The target is a plant 3-hydroxyacyl-[acyl-carrier-protein] dehydratase, an enzyme of fatty acid synthesis.

Target sequence: MFVCSFRFPFLLVDRVIEYNPGVSAVAIKNVTINDNFFPGHFPERPIMPGVLMVEAMAQVGGLVMLQPEVGGNKASFFFAGIDKVRFRKPVIAGDTLVMRMTLVKLQKRFGIAKMEGKAYVGTDVVCEGEFLMAMGQES

The starting design is a helical minibinder of 73 residues: DDLSDLIDLYIEIFVNGYKDEKEKGPEAARAFLEFQRRITRMHLRNFEENGLEDKSIIRKAERLLRRIERLLQ

Here is the predicted structure of the unmutated complex.
Amino acid sequence: MFVCSFRFPFLLVDRVIEYNPGVSAVAIKNVTINDNFFPGHFPERPIMPGVLMVEAMAQVGGLVMLQPEVGGNKASFFFAGIDKVRFRKPVIAGDTLVMRMTLVKLQKRFGIAKMEGKAYVGTDVVCEGEFLMAMGQES
Amino acid sequence: DDLSDLIDLYIEIFVNGYKDEKEKGPEAARAFLEFQRRITRMHLRNFEENGLEDKSIIRKAERLLRRIERLLQ
Repeated sequence: MFVCSFRFPFLLVDRVIEYNPGVSAVAIKNVTINDNFFPGHFPERPIMPGVLMVEAMAQVGGLVMLQPEVGGNKASFFFAGIDKVRFRKPVIAGDTLVMRMTLVKLQKRFGIAKMEGKAYVGTDVVCEGEFLMAMGQES
Repeated sequence: DDLSDLIDLYIEIFVNGYKDEKEKGPEAARAFLEFQRRITRMHLRNFEENGLEDKSIIRKAERLLRRIERLLQ
């Protein structure tokens, strides 16, 4: 499965609950019926699309790559793709999605990194995979 | 090394992603290629600006960029 990253700020992340720059981050999204990925009349069980879940996790990964004590960092963040993705359980409106992103490999000099991602509802892993992250300057 | 492994992973992600996007139609395939062209160009710029000496890694990324540009024609 492929997910295209776009350059909006963290639109899919409601709150960061753990933040260890350069190591890991944990954040949440409350999945609501008003999230507009349930167009028209909803079915009996509206399901969050997997591509949006991966995009939200990638946004959390971007937080790990930033250096907040530096301030106005102008590096662009890109999610290049995911490998070994598994969607283990559907995520529905009313769920709280907890996303943990952990840095596994980093080539800081060249702005490329691999992260491990897991997302949870309660104690259940609902999504996991290996994320490739890229950073660079746009000019 | 870690950089070589990461570039190999990126290429694998590209191949699998392009296959998936082609199945959605030509507009999705083109959008994917245009995005990955930007990412690949950024990798090559980062290699140059930060003095990467390993020519084999540079050649892999250059070969990928040429493949993307050919597919966009």

The site is mostly a surface of strands, spanning target F78 to D83, K105 to K114 and E130 to G136, with a short helical stretch at R109 and F110. The binder faces it with its first two helices. All structures and binding effects here are computed predictions, and none is a laboratory measurement. Each round mutates the template, meaning the best design so far, and is compared with it.

Problem. In round 1, what does N46R do to the starting design?

Solution. It is strongly disfavored by the calculation. N46, in helix 2, hydrogen bonds to the backbone of target F110 and M135 and rests against F110. The variant has no reliable placement, but arginine is plausibly too long to reproduce the small amide's bonds.

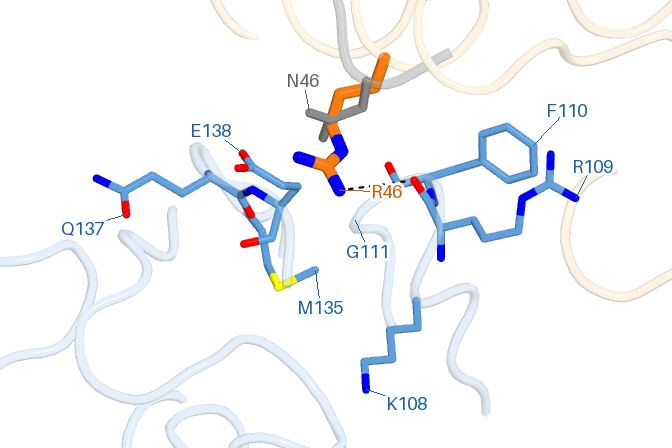
N46R near target F110 and M135, with the old side chain gray, the new one orange and target residues blue. Only one of the repeated predictions is pictured each time, with dashes for its possible hydrogen bonds; the text follows the consensus of the predictions, so the two can differ.

Problem. How does L3F, near the start of helix 1, fare?

Solution. The variant is predicted to bind far more weakly. L3 lies against target Q107 and F110, and with phenylalanine the complex becomes uncertain. Both side chains are hydrophobic, so the likely difficulty is shape.

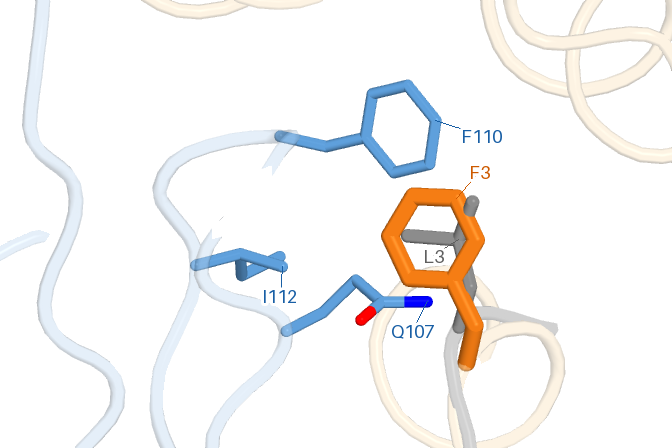
L3F beside target Q107, F110 and I112.

Problem. What follows from E12D/F32Q/L52F?

Solution. This is expected to be a much weaker binder, with no dependable binding mode. Aspartate keeps the negative charge that E12 holds near target D83, glutamine removes the ring that meets target F2, and phenylalanine enlarges a loop residue touching target F110. Their effects cannot be separated.

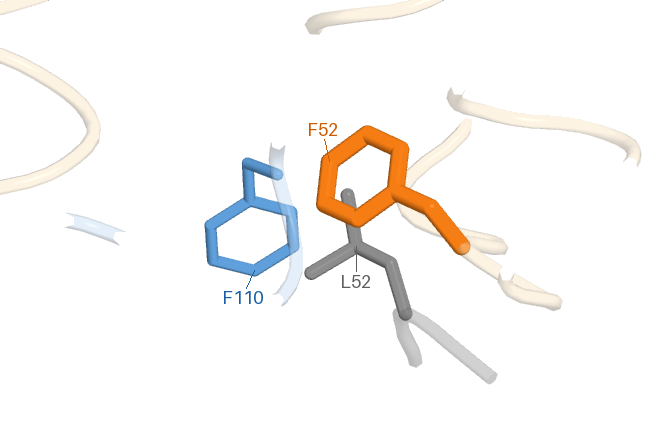
L52F beside target F110.

Problem. Round 4 exchanges one aromatic for another in helix 2. What comes of F47W?

Solution. The calculation disfavors it heavily. F47 sits against target F110, while the tryptophan variant cannot be placed with confidence. The larger ring may not fit the same space.

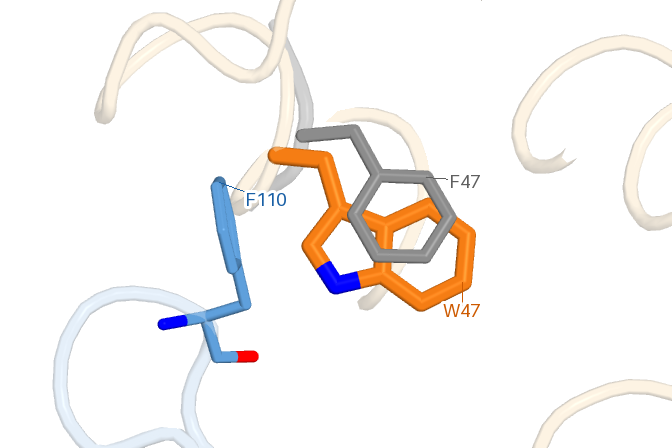
F47W, overlaid on the template's pose, with target F110.

Problem. What is the effect of Y10P/Q36M/I39F?

Solution. Much weaker binding is predicted, and the docking is unresolved. Y10 covers target A80 and L132, Q36 hydrogen bonds to the A80 backbone, and I39 meets target F78. Proline tends to break helices, methionine cannot replace the amide's bond, and phenylalanine adds bulk, so any of them could contribute.

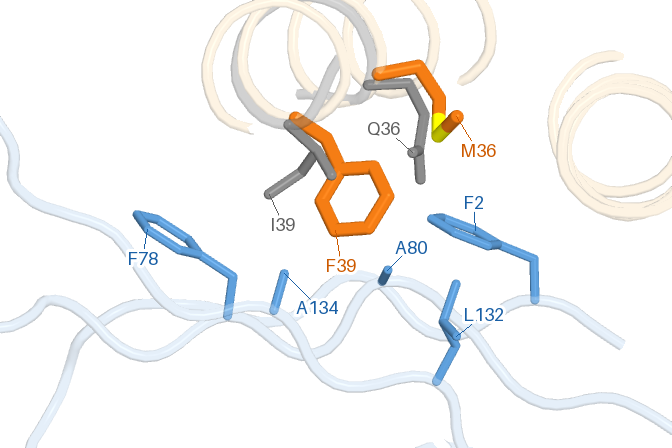
I39F and Q36M, overlaid on the template's pose, near target F78 and A80.

Problem. How does L3I/F35W/N50S compare with the template?

Solution. It is sharply disfavored by the calculation, which finds no convincing complex. Isoleucine shifts the branch point of L3, and tryptophan enlarges F35, which only grazes target F2, F78 and F79. Serine shortens N50, whose side chain bonds to the target R109 backbone. No single cause can be identified.

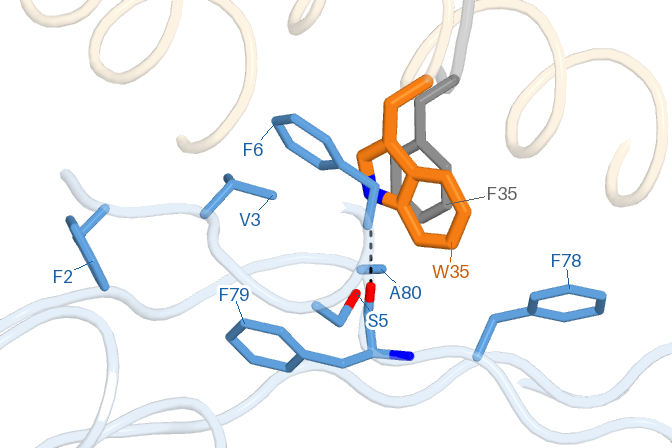
F35W near target F2, F78 and F79.

Problem. What happens with L9V/E12M/L52Q?

Solution. A far weaker binder is expected, again without a settled placement. Methionine removes the like charge near target D83. However, valine shortens L9, which reaches target D83 and K114, and glutamine puts a polar group where L52 meets target F110. Any electrostatic relief may be outweighed by poorer packing.

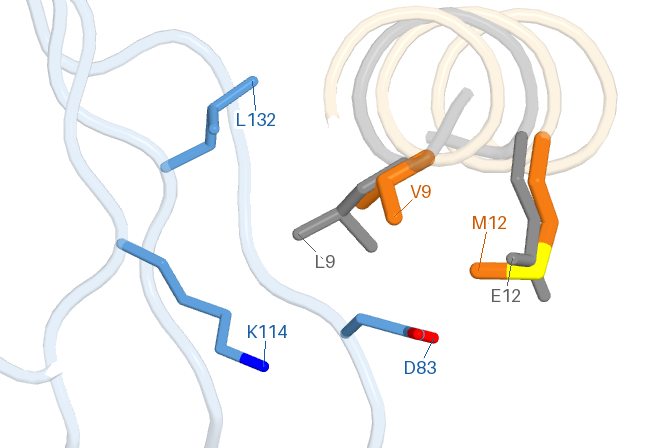
L9V and E12M, overlaid on the template's pose, near target D83 and K114.

Problem. Round 8 brings L6F/H43M/N46L. What is the result?

Solution. It is predicted to bind much more weakly, and its geometry is unreliable. L6 nestles among target K105, Q107, I112 and K114, and H43 touches I112. Leucine at 46 cannot make asparagine's side-chain hydrogen bonds, a loss that would fit round 1, though the other mutations may matter too.

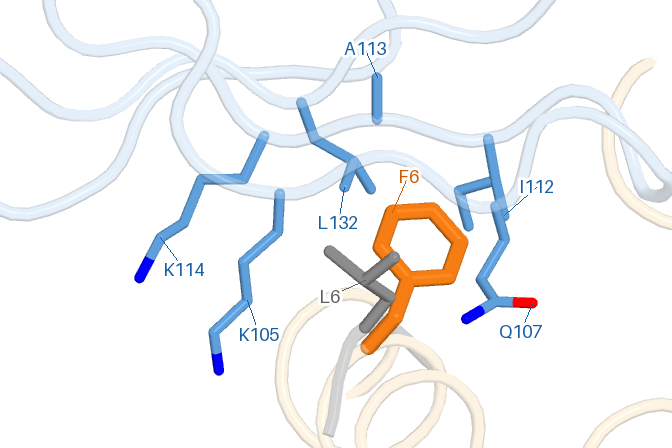
L6F, overlaid on the template's pose, among target K105, Q107, I112 and K114.

Problem. What about L6M alone?

Solution. It is disfavored by the calculation. M6 keeps leucine's partners and adds target A113, but the neighbors rearrange. Binder D5 loses its salt bridge to target K105, binder D2 leaves target Q107 to pair with K105, and binder L9 loses target K114. Flexible methionine may hold this part of helix 1 less well, so the starting design remains the template.

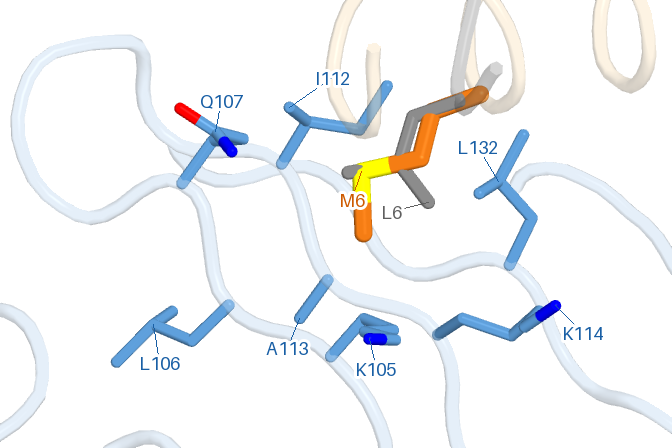
L6M among target K105, Q107, I112, A113 and K114.

Problem. What does L9F/F35H/N50Q do?

Solution. The variant is predicted to bind more tightly and becomes the template. F9 keeps target D83 and K114 and extends to E130 and L132, spreading its ring across the strands. H35 hydrogen bonds to the target F79 backbone, which phenylalanine's side chain cannot do, and binder I39 gains target A80. Q50 stays against target R109 and F110 and keeps its main-chain bond to R109, although the side-chain bond and one from binder G51 disappear. The gain belongs to the three mutations together.

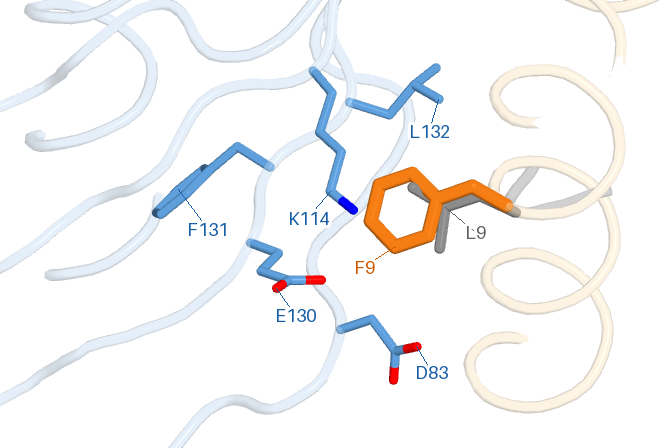
L9F with target D83, K114, E130 and L132.

Problem. On this template, how does H43F fare?

Solution. It is expected to be a stronger binder and is carried forward. H43 touches target I112, whereas F43 reaches both I112 and A134, and binder L6 picks up target A113. A nonpolar ring of similar size probably suits this hydrophobic patch better than polar histidine.

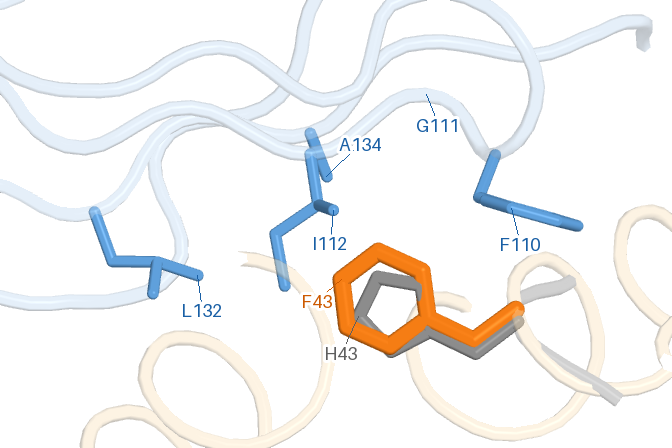
H43F with target I112, L132 and A134.

Problem. What follows from I7M/E27R/I39V?

Solution. Weaker binding is predicted. Position 7 only brushes target I112 either way, and position 27 has no lasting target contact. V39 keeps target A80 but loses F78, as does binder R38, while binder Y10 and M42 also shed contacts. Thinner packing may outweigh new contacts from binder N16 to target D83 and binder F43 to target L132, though I39V is not tested alone.

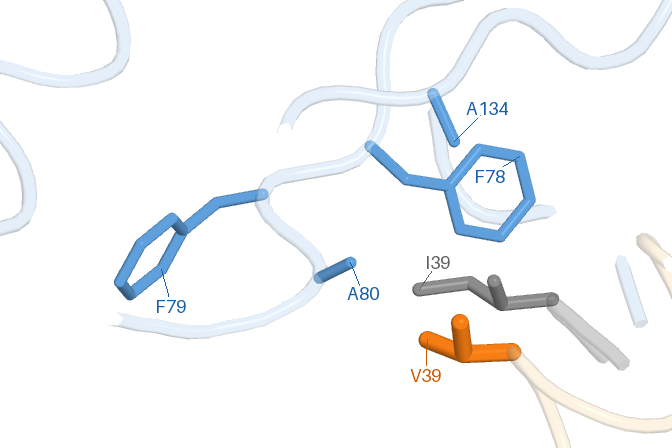
I39V near target F78 and A80.

Problem. Round 13 makes M42I/R66A/R67E. What is the outcome?

Solution. Predicted binding is about the same, and the template stands. M42 spans target F78, A134, M135 and G136, while I42 keeps only F78, and binder R38 gains target E138. Positions 66 and 67, in helix 3, make no sustained target contact. Methionine's reach seems dispensable in this combination.

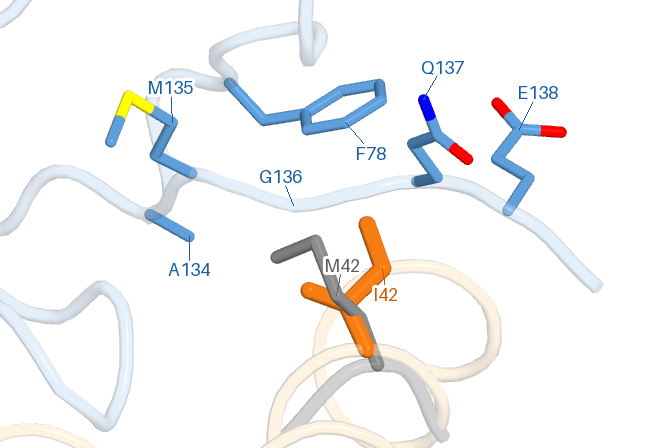
M42I near target F78, A134, M135 and G136.

Problem. How does L3Y/E12I/F43W compare?

Solution. The calculation strongly disfavors it. Y3 retains target Q107 and F110, I12 removes the like charge near target D83, and W43 adds target L132. Binder D2 loses target Q107, and binder L6 loses target A113. These small shifts hardly explain so large a drop, although a ring at position 3 is suspect after round 2.

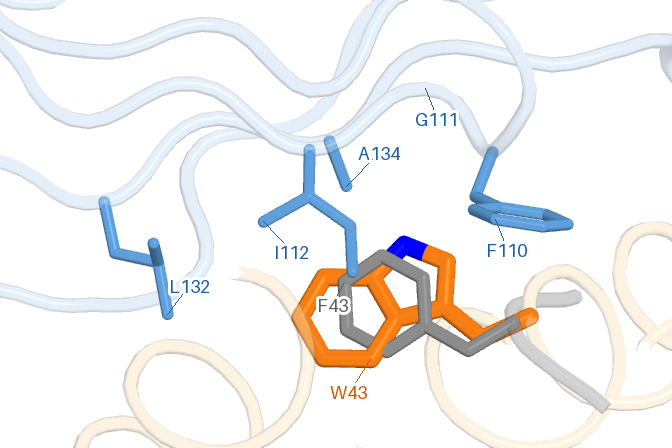
F43W with target I112, L132 and A134.

Problem. What comes of L3Y/I13L/N16L?

Solution. This is expected to be a far weaker binder. L13 adds target I82 and D83 to the G81 and L132 that isoleucine touches, and position 16 still only skims D83. Binder D2 trades target Q107 for a salt bridge to K105, and binder L6 loses target A113 and K114. Tyrosine may be unsettling the start of helix 1, but it is not isolated.

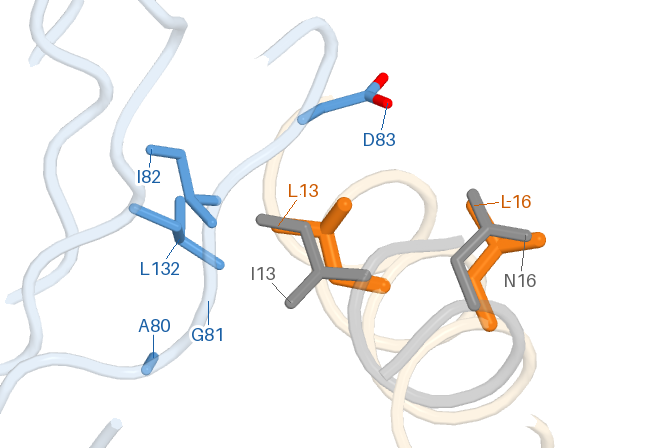
I13L and N16L near target G81, I82, D83 and L132.

Problem. And L3Y/F32L/N46W?

Solution. It is predicted to bind far more weakly, with no trustworthy arrangement on the target. Leucine removes the ring facing target F2, and tryptophan replaces the amide bonded to target F110 and M135. Mutations at binder positions 3 and 46 have each been costly alone, so either could contribute here.

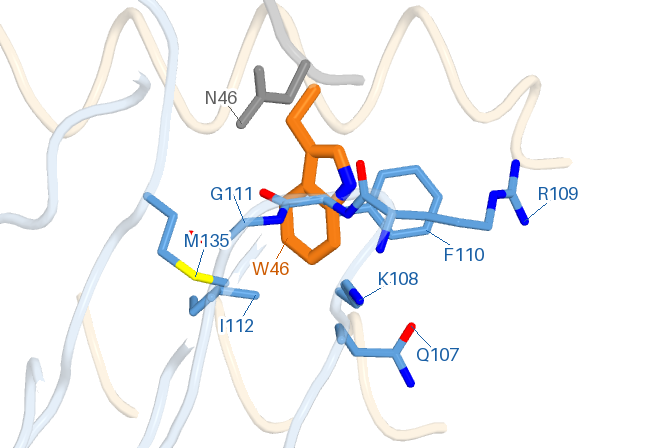
N46W, overlaid on the template's pose, near target F110 and M135.

Problem. In round 17, what does Y10N do?

Solution. The calculation shows little change, and Y10 stays. N10 keeps target L132 but loses A80. Helix 2 gives up some contact with target F78 and A134, while binder D2 and D5 gain contact with target K105 and binder F9 reaches target F131. These shifts may offset one another.

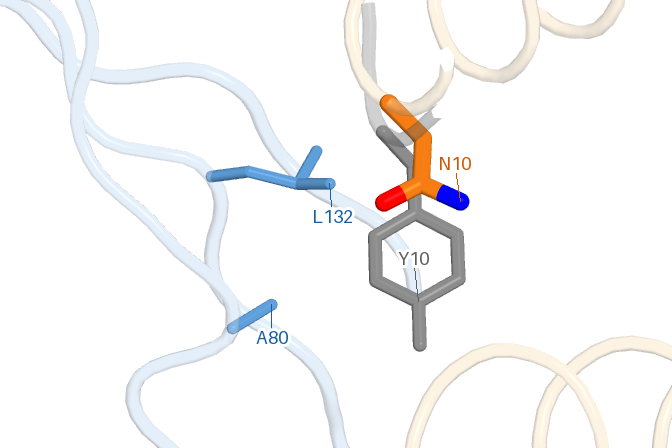
Y10N beside target A80 and L132.

Problem. H35F/M42F/Q50N restores two starting residues and changes a third. How does it fare?

Solution. A much weaker binder is expected. F35 loses histidine's bond to the target F79 backbone and shifts from target F2 and F78 to V3 and C4. Binder Q36 loses its bond to target A80, and F42 loses target A134. N50 no longer leans on target R109, though binder G51 regains its bond there. Losing both bonds along the F79 and A80 backbone is a plausible cause, but the mutations are not separated.

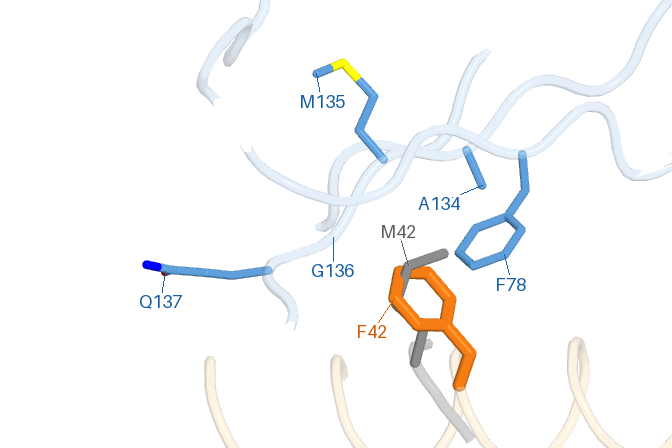
M42F near target F78, A134, M135 and G136.

Problem. What is the effect of D2S?

Solution. Predicted binding is essentially unchanged, and D2 is kept. Aspartate rests against target Q107, while serine hydrogen bonds to it. At the tip of helix 1, either small polar residue appears adequate.

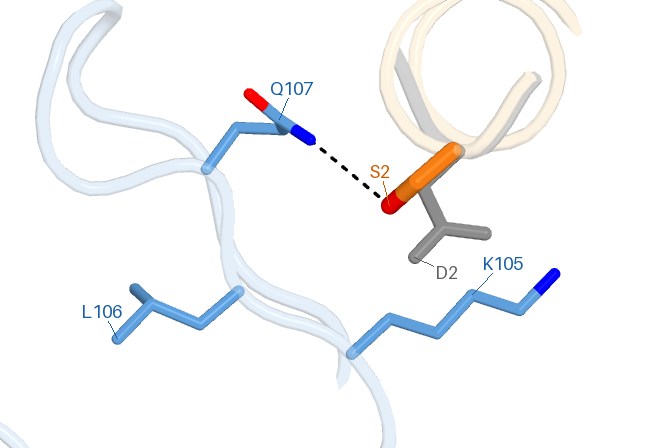
D2S near target K105 and Q107.

The best design is the template from round 11, which carries L9F/F35H/H43F/N50Q. It is predicted to bind far more tightly than the starting design, with a confidently modelled interface.

Final sequence: DDLSDLIDFYIEIFVNGYKDEKEKGPEAARAFLEHQRRITRMFLRNFEEQGLEDKSIIRKAERLLRRIERLLQ

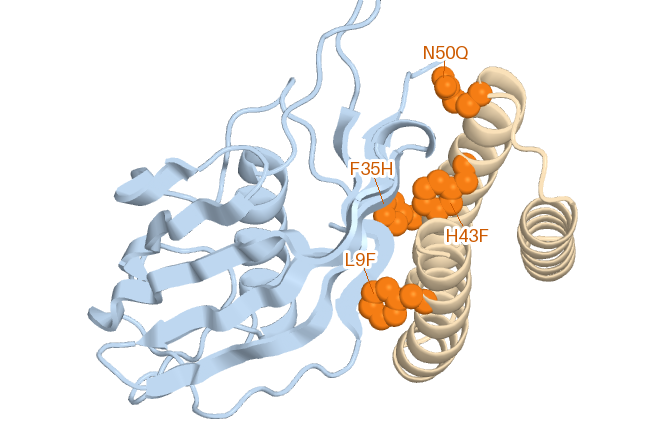
The final complex, with the target pale blue, the binder pale orange and side chains that differ from the start as orange spheres.

Against this target, the predictions favor well-fitted hydrophobic side chains bordered by hydrogen bonds to the target's backbone. The clearest gain is phenylalanine at binder position 43, over target I112 and A134. F9 across the strands, H35 bonded to target F79, and Q50 beside target R109 are favored as a set. Binder Q36 and N46 supply amides for the backbone at target A80, F110 and M135. Binder L3, F47 and L52 gather around target F110, L6 fits beside target I112, and I39 covers target F78 and A80.

The calculations argue against larger rings at binder positions 3 and 47, methionine at 6 and arginine at 46. They leave room for serine at 2, asparagine at 10 and, in the combination tried, isoleucine at 42. The like charge between binder E12 and target D83 remains an open question, since it is never changed alone. Extra contacts are no guarantee of tighter predicted binding, and a new side chain is most promising when it suits its patch and leaves its neighbors' interactions intact.